Design review of a minibinder against the NatC acetyltransferase

The starting design was a helical minibinder of 90 residues, which sat with its first two helices against the target, the eukaryotic N-terminal methionine N(alpha)-acetyltransferase NatC. None of these binders was made or assayed; all structures and outcomes were computed.

Target sequence: MSNSAEAKVDPISYVSYESEVQLPAIVSLIENDLSEPYSIYTYRYFIHNWPKLCFLAMDKDTCVGVIICKLDPHKDRMRGYIAMLAVAKDYRKRSIGTRLVEEAVLAMKHQNADEIVLETEYTNQGAMSLYQRLGFIKDKRLYRYYLNGIDAFRLKLFCNTMVS

Starting design: NEVDEAVLAMMKYVRRTQAADDYSQESVDAFFDFIFKQLGNEKVKDDLNEAKDVVSDFLKKNKPSSEYPKLRKELKKKAKKIFKKIKESQ

Predicted structure:
Amino acid sequence: MSNSAEAKVDPISYVSYESEVQLPAIVSLIENDLSEPYSIYTYRYFIHNWPKLCFLAMDKDTCVGVIICKLDPHKDRMRGYIAMLAVAKDYRKRSIGTRLVEEAVLAMKHQNADEIVLETEYTNQGAMSLYQRLGFIKDKRLYRYYLNGIDAFRLKLFCNTMVS
Amino acid sequence: NEVDEAVLAMMKYVRRTQAADDYSQESVDAFFDFIFKQLGNEKVKDDLNEAKDVVSDFLKKNKPSSEYPKLRKELKKKAKKIFKKIKESQ
């Protein structure tokens, strides 16, 4: 438990998903993310098929963040997709989300991604700031993308040095 | 609850597939094969295939997001039938 004035703590470690032993921690973290109702089937599907593109942020033995991605052919290029980025509420504003995205982007680039996309609520300024600092741009607005009727922004990172 | 979780998963799959413009029957088959494996119950295979057919038709026809409430309602009906059968087989 942290105090109101955070004590200096050990660095957060960033590890890739390796086995189903890690799933309970991932599930617990996702259950506390209120952007949409939780569905284990959705995230187990991504983790099962692209385990090397799932990274966990660990504070010692506690999973405090997760990123879940896929990488598939899309038309004539390879497209990465960020399906979920979750950081525990008490650990936000510590660049953990940024570090998780950096790990995932590096991994997807290493596997020859040409572009990386994601969706976020059109009003989510925190997510917008995070991704835009990493070079993602607004690609389009998706009408009623979420089940509660809220639009999304599709964000895209071109994995080359220039916007293609 | 299991019904809402399954419906959410199918709806998220549809949304993401349309946003990415990457529908293929192979992708739909793979997603539903994974769901079937997670359910672990042979008696619901045909019922799950009915839900798959609904999703496949929606994606193949590229129906608009304004149709999502109708799709969700139909998938909820299929999911209720599936989990009723699973419960009856216990």
């Amino acid at each position: 438990m942290s105090n109101s004035a955070e004590a200096k703590v050990d660095p957060i470690s960033y590890v890739s998903y390796e086995s189903e032993v890690q799933l309970p921690a991932i599930v617990s973290l996702i259950e506390n993310d209120l952007s949409e109702p939780y569905s284990i089937y959705t995230y187990r599907y991504f983790i099962h098929n692209w385990p090397k593109l799932c990274f966990l942020a660990m504070d010692k033995d506690t999973c405090v963040g997760v990123i879940i991605c896929k990488l598939d052919p899309h038309k004539d290029r390879m497209r990465g997709y960020i399906a979920m980025l979750a950081v525990a509420k008490d650990y936000r504003k510590r660049s953990i989300g940024t570090r998780l995205v950096e790990e995932a982007v590096l991994a997807m680039k290493h596997q020859n991604a040409d572009e990386i996309v994601l969706e976020t609520e059109y009003t989510n300024q925190g997510a917008m700031s995070l991704y835009q600092r990493l070079g993602f741009i607004k690609d389009k607005r998706l009408y009623r993308y979420y089940l509660n009727g809220i639009d999304a922004f599709r964000l895209k990172l071109f994995c080359n040095t220039m916007v293609s | 609850n299991e019904v809402d979780e399954a419906v959410l998963a199918m709806m998220k799959y549809v949304r993401r597939t349309q946003a990415a413009d990457d529908y293929s029957q192979e992708s739909v088959d793979a997603f539903f094969d994974f769901i079937f494996k997670q359910l672990g119950n042979e008696k619901v295979k045909d019922d799950l295939n009915e839900a798959k057919d609904v999703v496949s038709d929606f994606l193949k026809k590229n129906k608009p997001s304004s149709e999502y409430p109708k799709l969700r309602k139909e998938l909820k009906k299929k999911a209720k039938k599936i989990f009723k059968k699973i419960k009856e087989s216990q």

On the binder's first helix, Lys12 lay against target Glu36 and Thr42, Arg15 formed a salt bridge with target Glu36, and Ala19 met target Tyr145. In the following loop, Asp21 and Asp22 paired with target Lys75 and Lys70. The second helix set Phe31 and Phe34 against target Tyr45 and Ile35 against target Tyr41, while Ser65 on the fourth helix reached target Tyr143.

The first step was A20Q, after which the binder was predicted to have about the same affinity as the start. At the end of the first helix, Ala20 had hydrogen-bonded through its backbone to target His74 and Arg79. Glutamine bonded to both, added a bond to target Glu119 and leaned on Tyr81, but binder Arg16 lost its bond to target Tyr43. Alanine stayed.

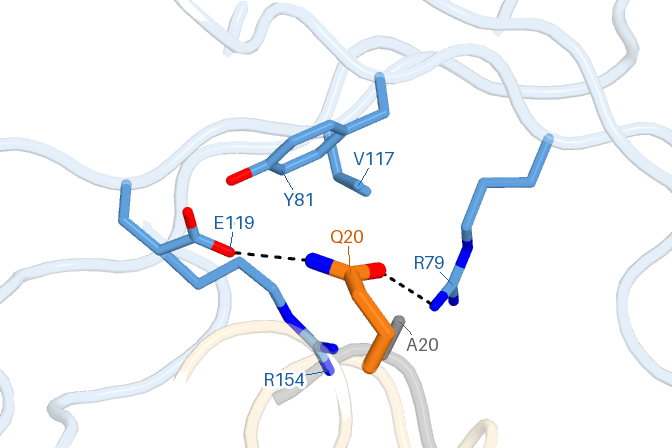
A20Q near target Arg79, Tyr81 and Glu119, with the old side chain in gray, the new one in orange and target residues in blue. Dashes in these pictures mark polar contacts in a single prediction; the discussion ignores those that don't recur across predictions.

For S65R, the predicted outcome was a loss of binding relative to the start. Serine had hydrogen-bonded to the backbone of target Tyr143. The arginine variant could not be placed reliably, leaving no contacts to explain the loss, and it was dropped.

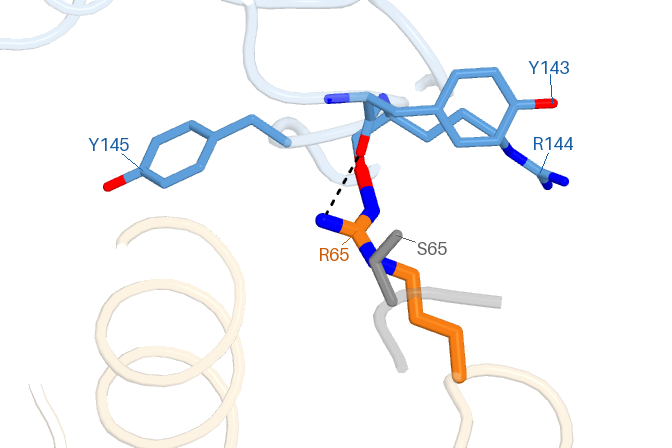
S65R beside target Tyr143, Arg144 and Tyr145.

Modelling D21N suggested poorer binding than the start. Asparagine is similar in size to aspartate but lacks the charge that had paired with target Lys75. That salt bridge probably mattered, although the variant gave no dependable pose to inspect. Asp21 was retained.

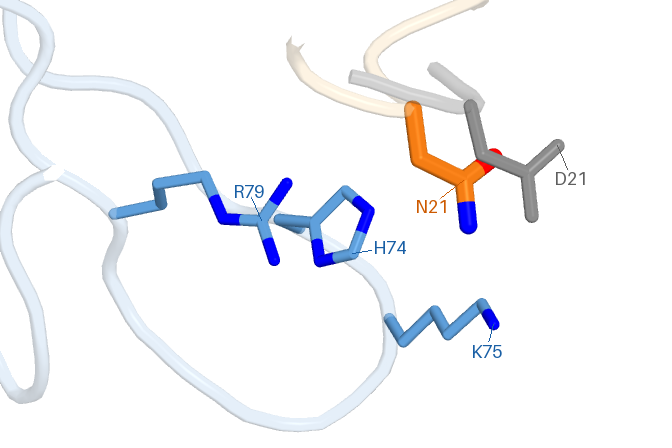
D21N beside target His74, Lys75 and Arg79.

The K12Y variant was predicted to be a far better binder than the start. Lysine had hydrogen-bonded to target Tyr43 and the backbone of Pro37. Tyrosine instead nestled among target Tyr38, Thr42 and Phe46 and bonded to Tyr81, suggesting that this aromatic patch suited a ring better than a flexible, charged chain. Elsewhere, binder Glu5 gained hydrogen bonds to target Ser39 and Ile40, and binder Asp22 to target His74, while binder Arg16 lost those to target Tyr43 and Ala83. This became the best design so far.

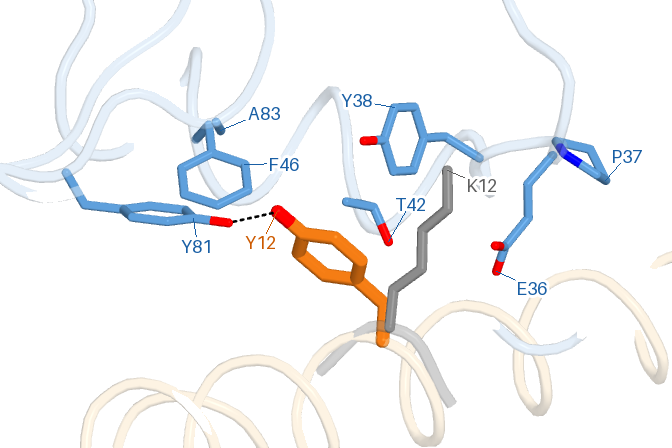
K12Y among target Tyr38, Thr42, Phe46 and Tyr81.

After Y12W, computed affinity was roughly level with the best design so far. Tryptophan kept the same packing partners and added target Tyr45, but lacked the bond to Tyr81. Aromatic packing therefore seemed more important here than that particular hydrogen bond. Tyr12 remained.

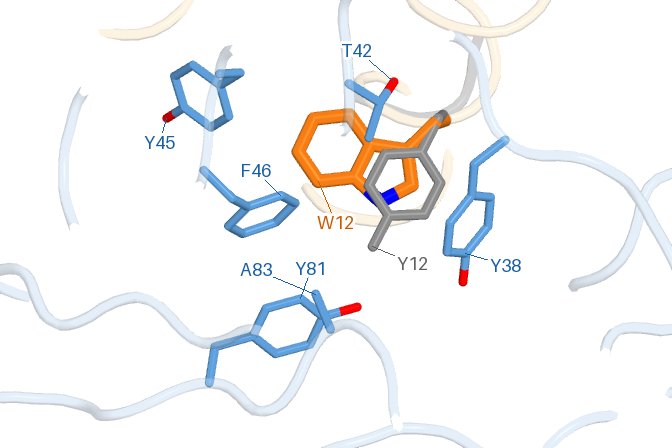
Y12W among target Tyr38, Thr42, Tyr45 and Phe46.

The next step combined A19D and E67F, and the predicted result was a loss against the best design so far. Ala19 had touched target Glu119 and Tyr145, with a backbone bond to Arg154; aspartate kept only Tyr145. Binder position 67, on the fourth helix, had no lasting contact in either form. The pose shifted, bringing binder Tyr13 onto target Thr42 and Phe46 and breaking the bonds of binder Glu5 to target Ser39 and Ile40. Repulsion from target Glu119 may have contributed, but the mutations were not separated. Neither was kept.

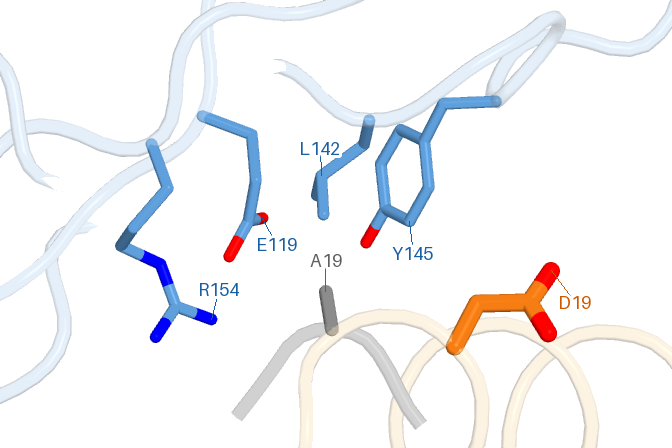
A19D near target Glu119, Tyr145 and Arg154.

Modelling R15F with A19R pointed to far poorer binding than the best design so far, and no reliable pose emerged. The pair removed the arginine that bridged to target Glu36 and put a long, charged side chain where alanine had fitted against target Tyr145. Either could have hurt, and both were discarded.

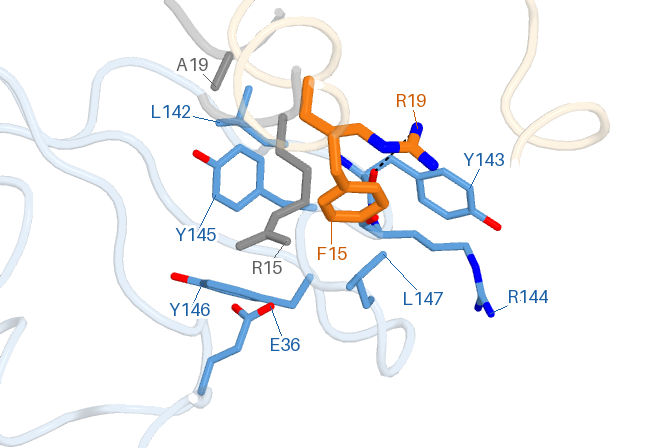
R15F and A19R near target Glu36, Tyr145 and Leu147.

The variant carrying R15I and F34M was predicted to be a much worse binder than the best design so far. Isoleucine could not replace the salt bridge to target Glu36, and methionine lacked the ring that had rested on target Arg44, Tyr45 and His48. With the binder's placement uncertain and both changed together, the loss could not be apportioned. Neither was carried forward.

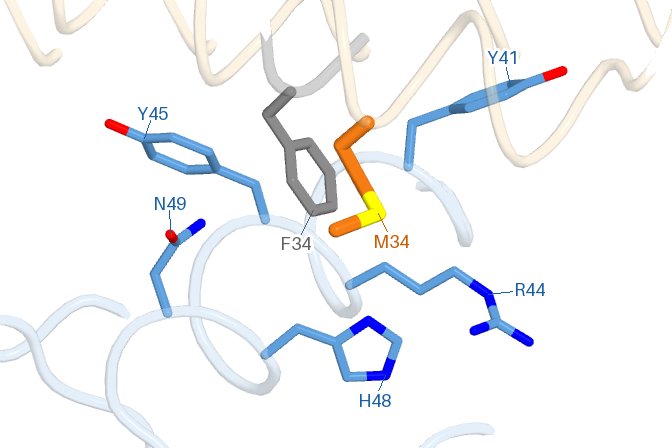
F34M beside target Arg44, Tyr45 and His48.

After S27K, the binder showed a predicted gain in affinity over the best design so far. Ser27, on the second helix, had made no persistent contact. The longer, positive lysine formed a salt bridge with target Asp72 and a hydrogen bond to the backbone of Pro73, which plausibly explained the gain. Lys27 joined Tyr12 in the design.

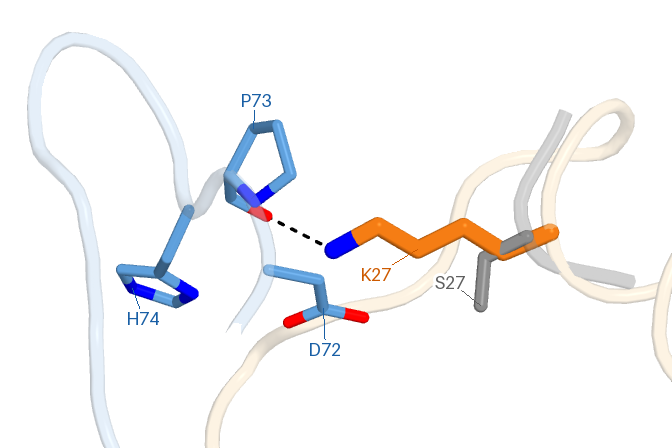
S27K beside target Asp72, Pro73 and His74.

For I35A with F83W, the computed outcome was weaker binding than the best design so far. Ala35 still touched target Tyr41 and added a backbone hydrogen bond to it, but offered less nonpolar surface than isoleucine. On the binder's fourth helix, Phe83 had grazed the same tyrosine, whereas tryptophan made no consistent contact. Binder Glu5 also lost its bond to target Ile40. Thinner packing around Tyr41 was a possible cause, though neither mutation was isolated. Both were dropped.

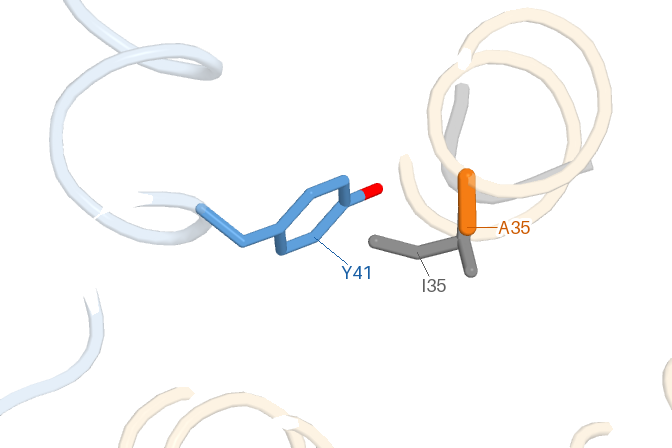
I35A beside target Tyr41.

Modelling R15F alone suggested far poorer binding than the best design so far. Phenylalanine lay against target Tyr145, Tyr146 and Leu147 as arginine had, but the salt bridge to Glu36 was gone, and binder Ala20 lost its backbone bond to target Arg79. Since the packing partners survived, the charge pair appeared to be what made Arg15 valuable. Arginine stayed.

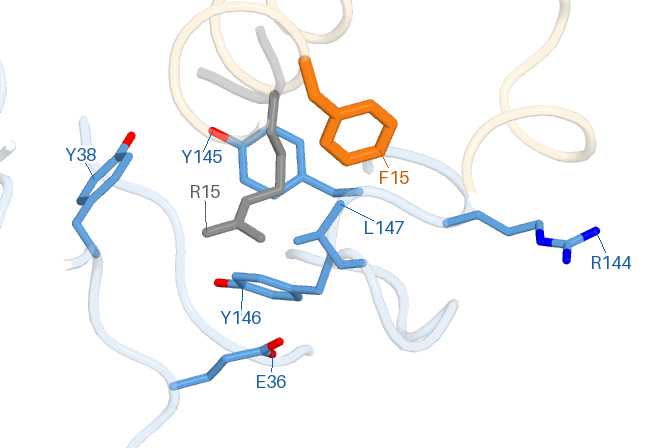
R15F near target Glu36, Tyr145, Tyr146 and Leu147.

The A20T variant was expected to bind about as well as the best design so far. Threonine kept the backbone bond to target Arg79, lost the one to His74 and gained contact with Tyr81. The exchange looked roughly even and was not adopted.

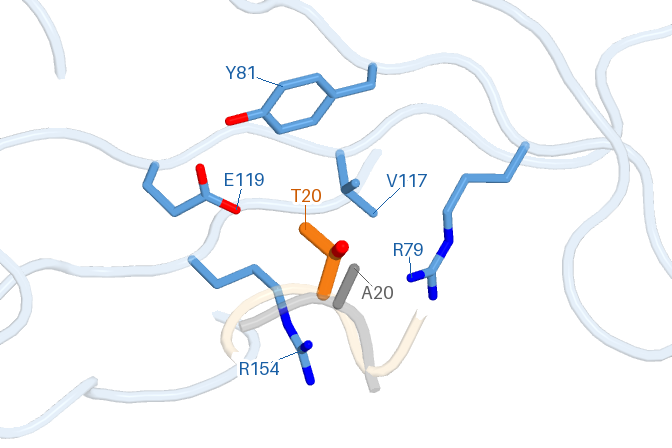
A20T near target Arg79, Tyr81 and Glu119.

After A6L and S65K together, predicted affinity rose above that of the best design so far, and both were kept. On the first helix, Leu6 only brushed target Tyr41, as alanine had, and Lys65 bonded to the backbone of target Tyr143, as serine had. These contacts did not explain the gain, and neither mutation could be credited alone.

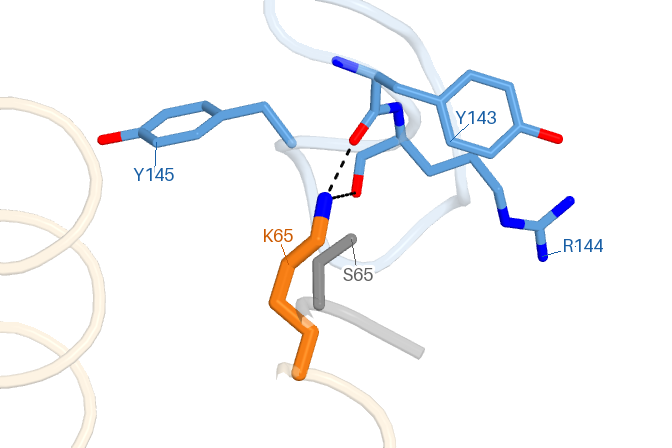
S65K beside target Tyr143, Arg144 and Tyr145.

The predicted outcome for N1G, set against the best design so far, was a wash. Neither asparagine nor glycine at the binder's amino terminus held any steady contact with the target, and Asn1 remained.

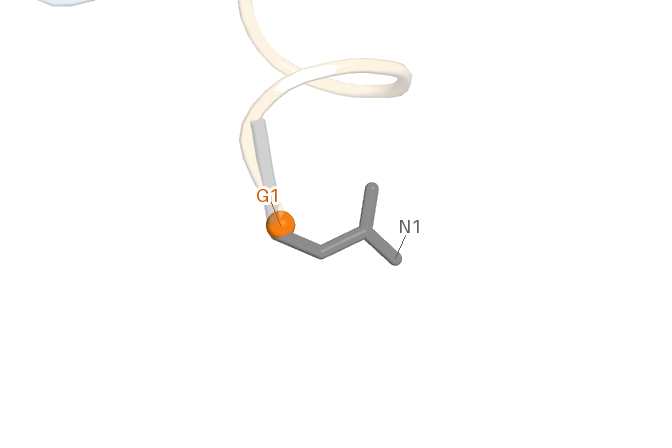
N1G, with no target residue near enough to be drawn.

Modelling I35R indicated much poorer binding than the best design so far. Isoleucine had lain against target Tyr41, and the arginine variant had no trustworthy pose. A long, charged side chain probably fitted this nonpolar contact badly, and Ile35 stayed.

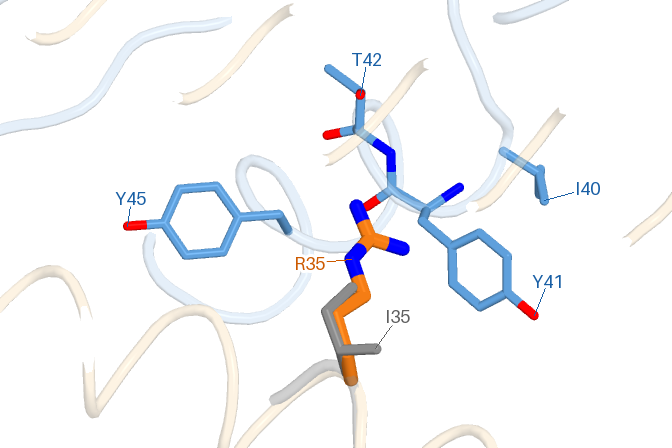
I35R laid onto the earlier design's pose, near target Ile40, Tyr41, Thr42 and Tyr45.

The L6I variant was predicted to be about as good a binder as the best design so far. Isoleucine sat more fully on target Tyr41 than leucine had. Meanwhile binder Tyr12 traded target Thr42 and Phe46 for Pro37, and binder Arg16 picked up target Phe46. These changes may have offset one another, and Leu6 was retained.

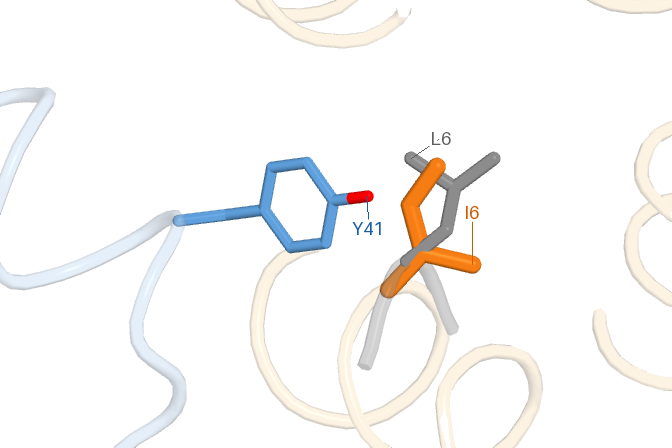
L6I beside target Tyr41.

The best design overall carried A6L, K12Y, S27K and S65K, and was predicted to bind far better than the start, with a confidently modelled interface.

Final design: NEVDELVLAMMYYVRRTQAADDYSQEKVDAFFDFIFKQLGNEKVKDDLNEAKDVVSDFLKKNKPKSEYPKLRKELKKKAKKIFKKIKESQ

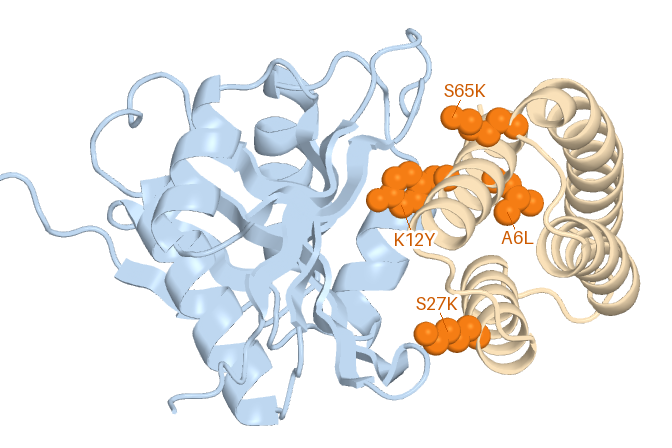
The final complex, with the target in pale blue, the binder in pale orange and side chains that differ from the start as orange spheres.

Against this target, the predictions most clearly favored an aromatic ring at binder position 12, tyrosine or tryptophan, facing target Tyr38, Thr42 and Phe46, and arginine at position 15 paired with target Glu36. They also favored complementary charges, with binder Asp21 at target Lys75 and binder Lys27 at target Asp72, and a substantial nonpolar side chain such as Ile35 on target Tyr41. Support for the binder's small Ala19, aromatic Phe34, and Leu6 with Lys65 came only from combined mutations, while positions 1 and 20 tolerated the changes tried. The binder changes predicted to be worth avoiding were removing the charge at position 15 or 21 and placing arginine at position 35 or 65.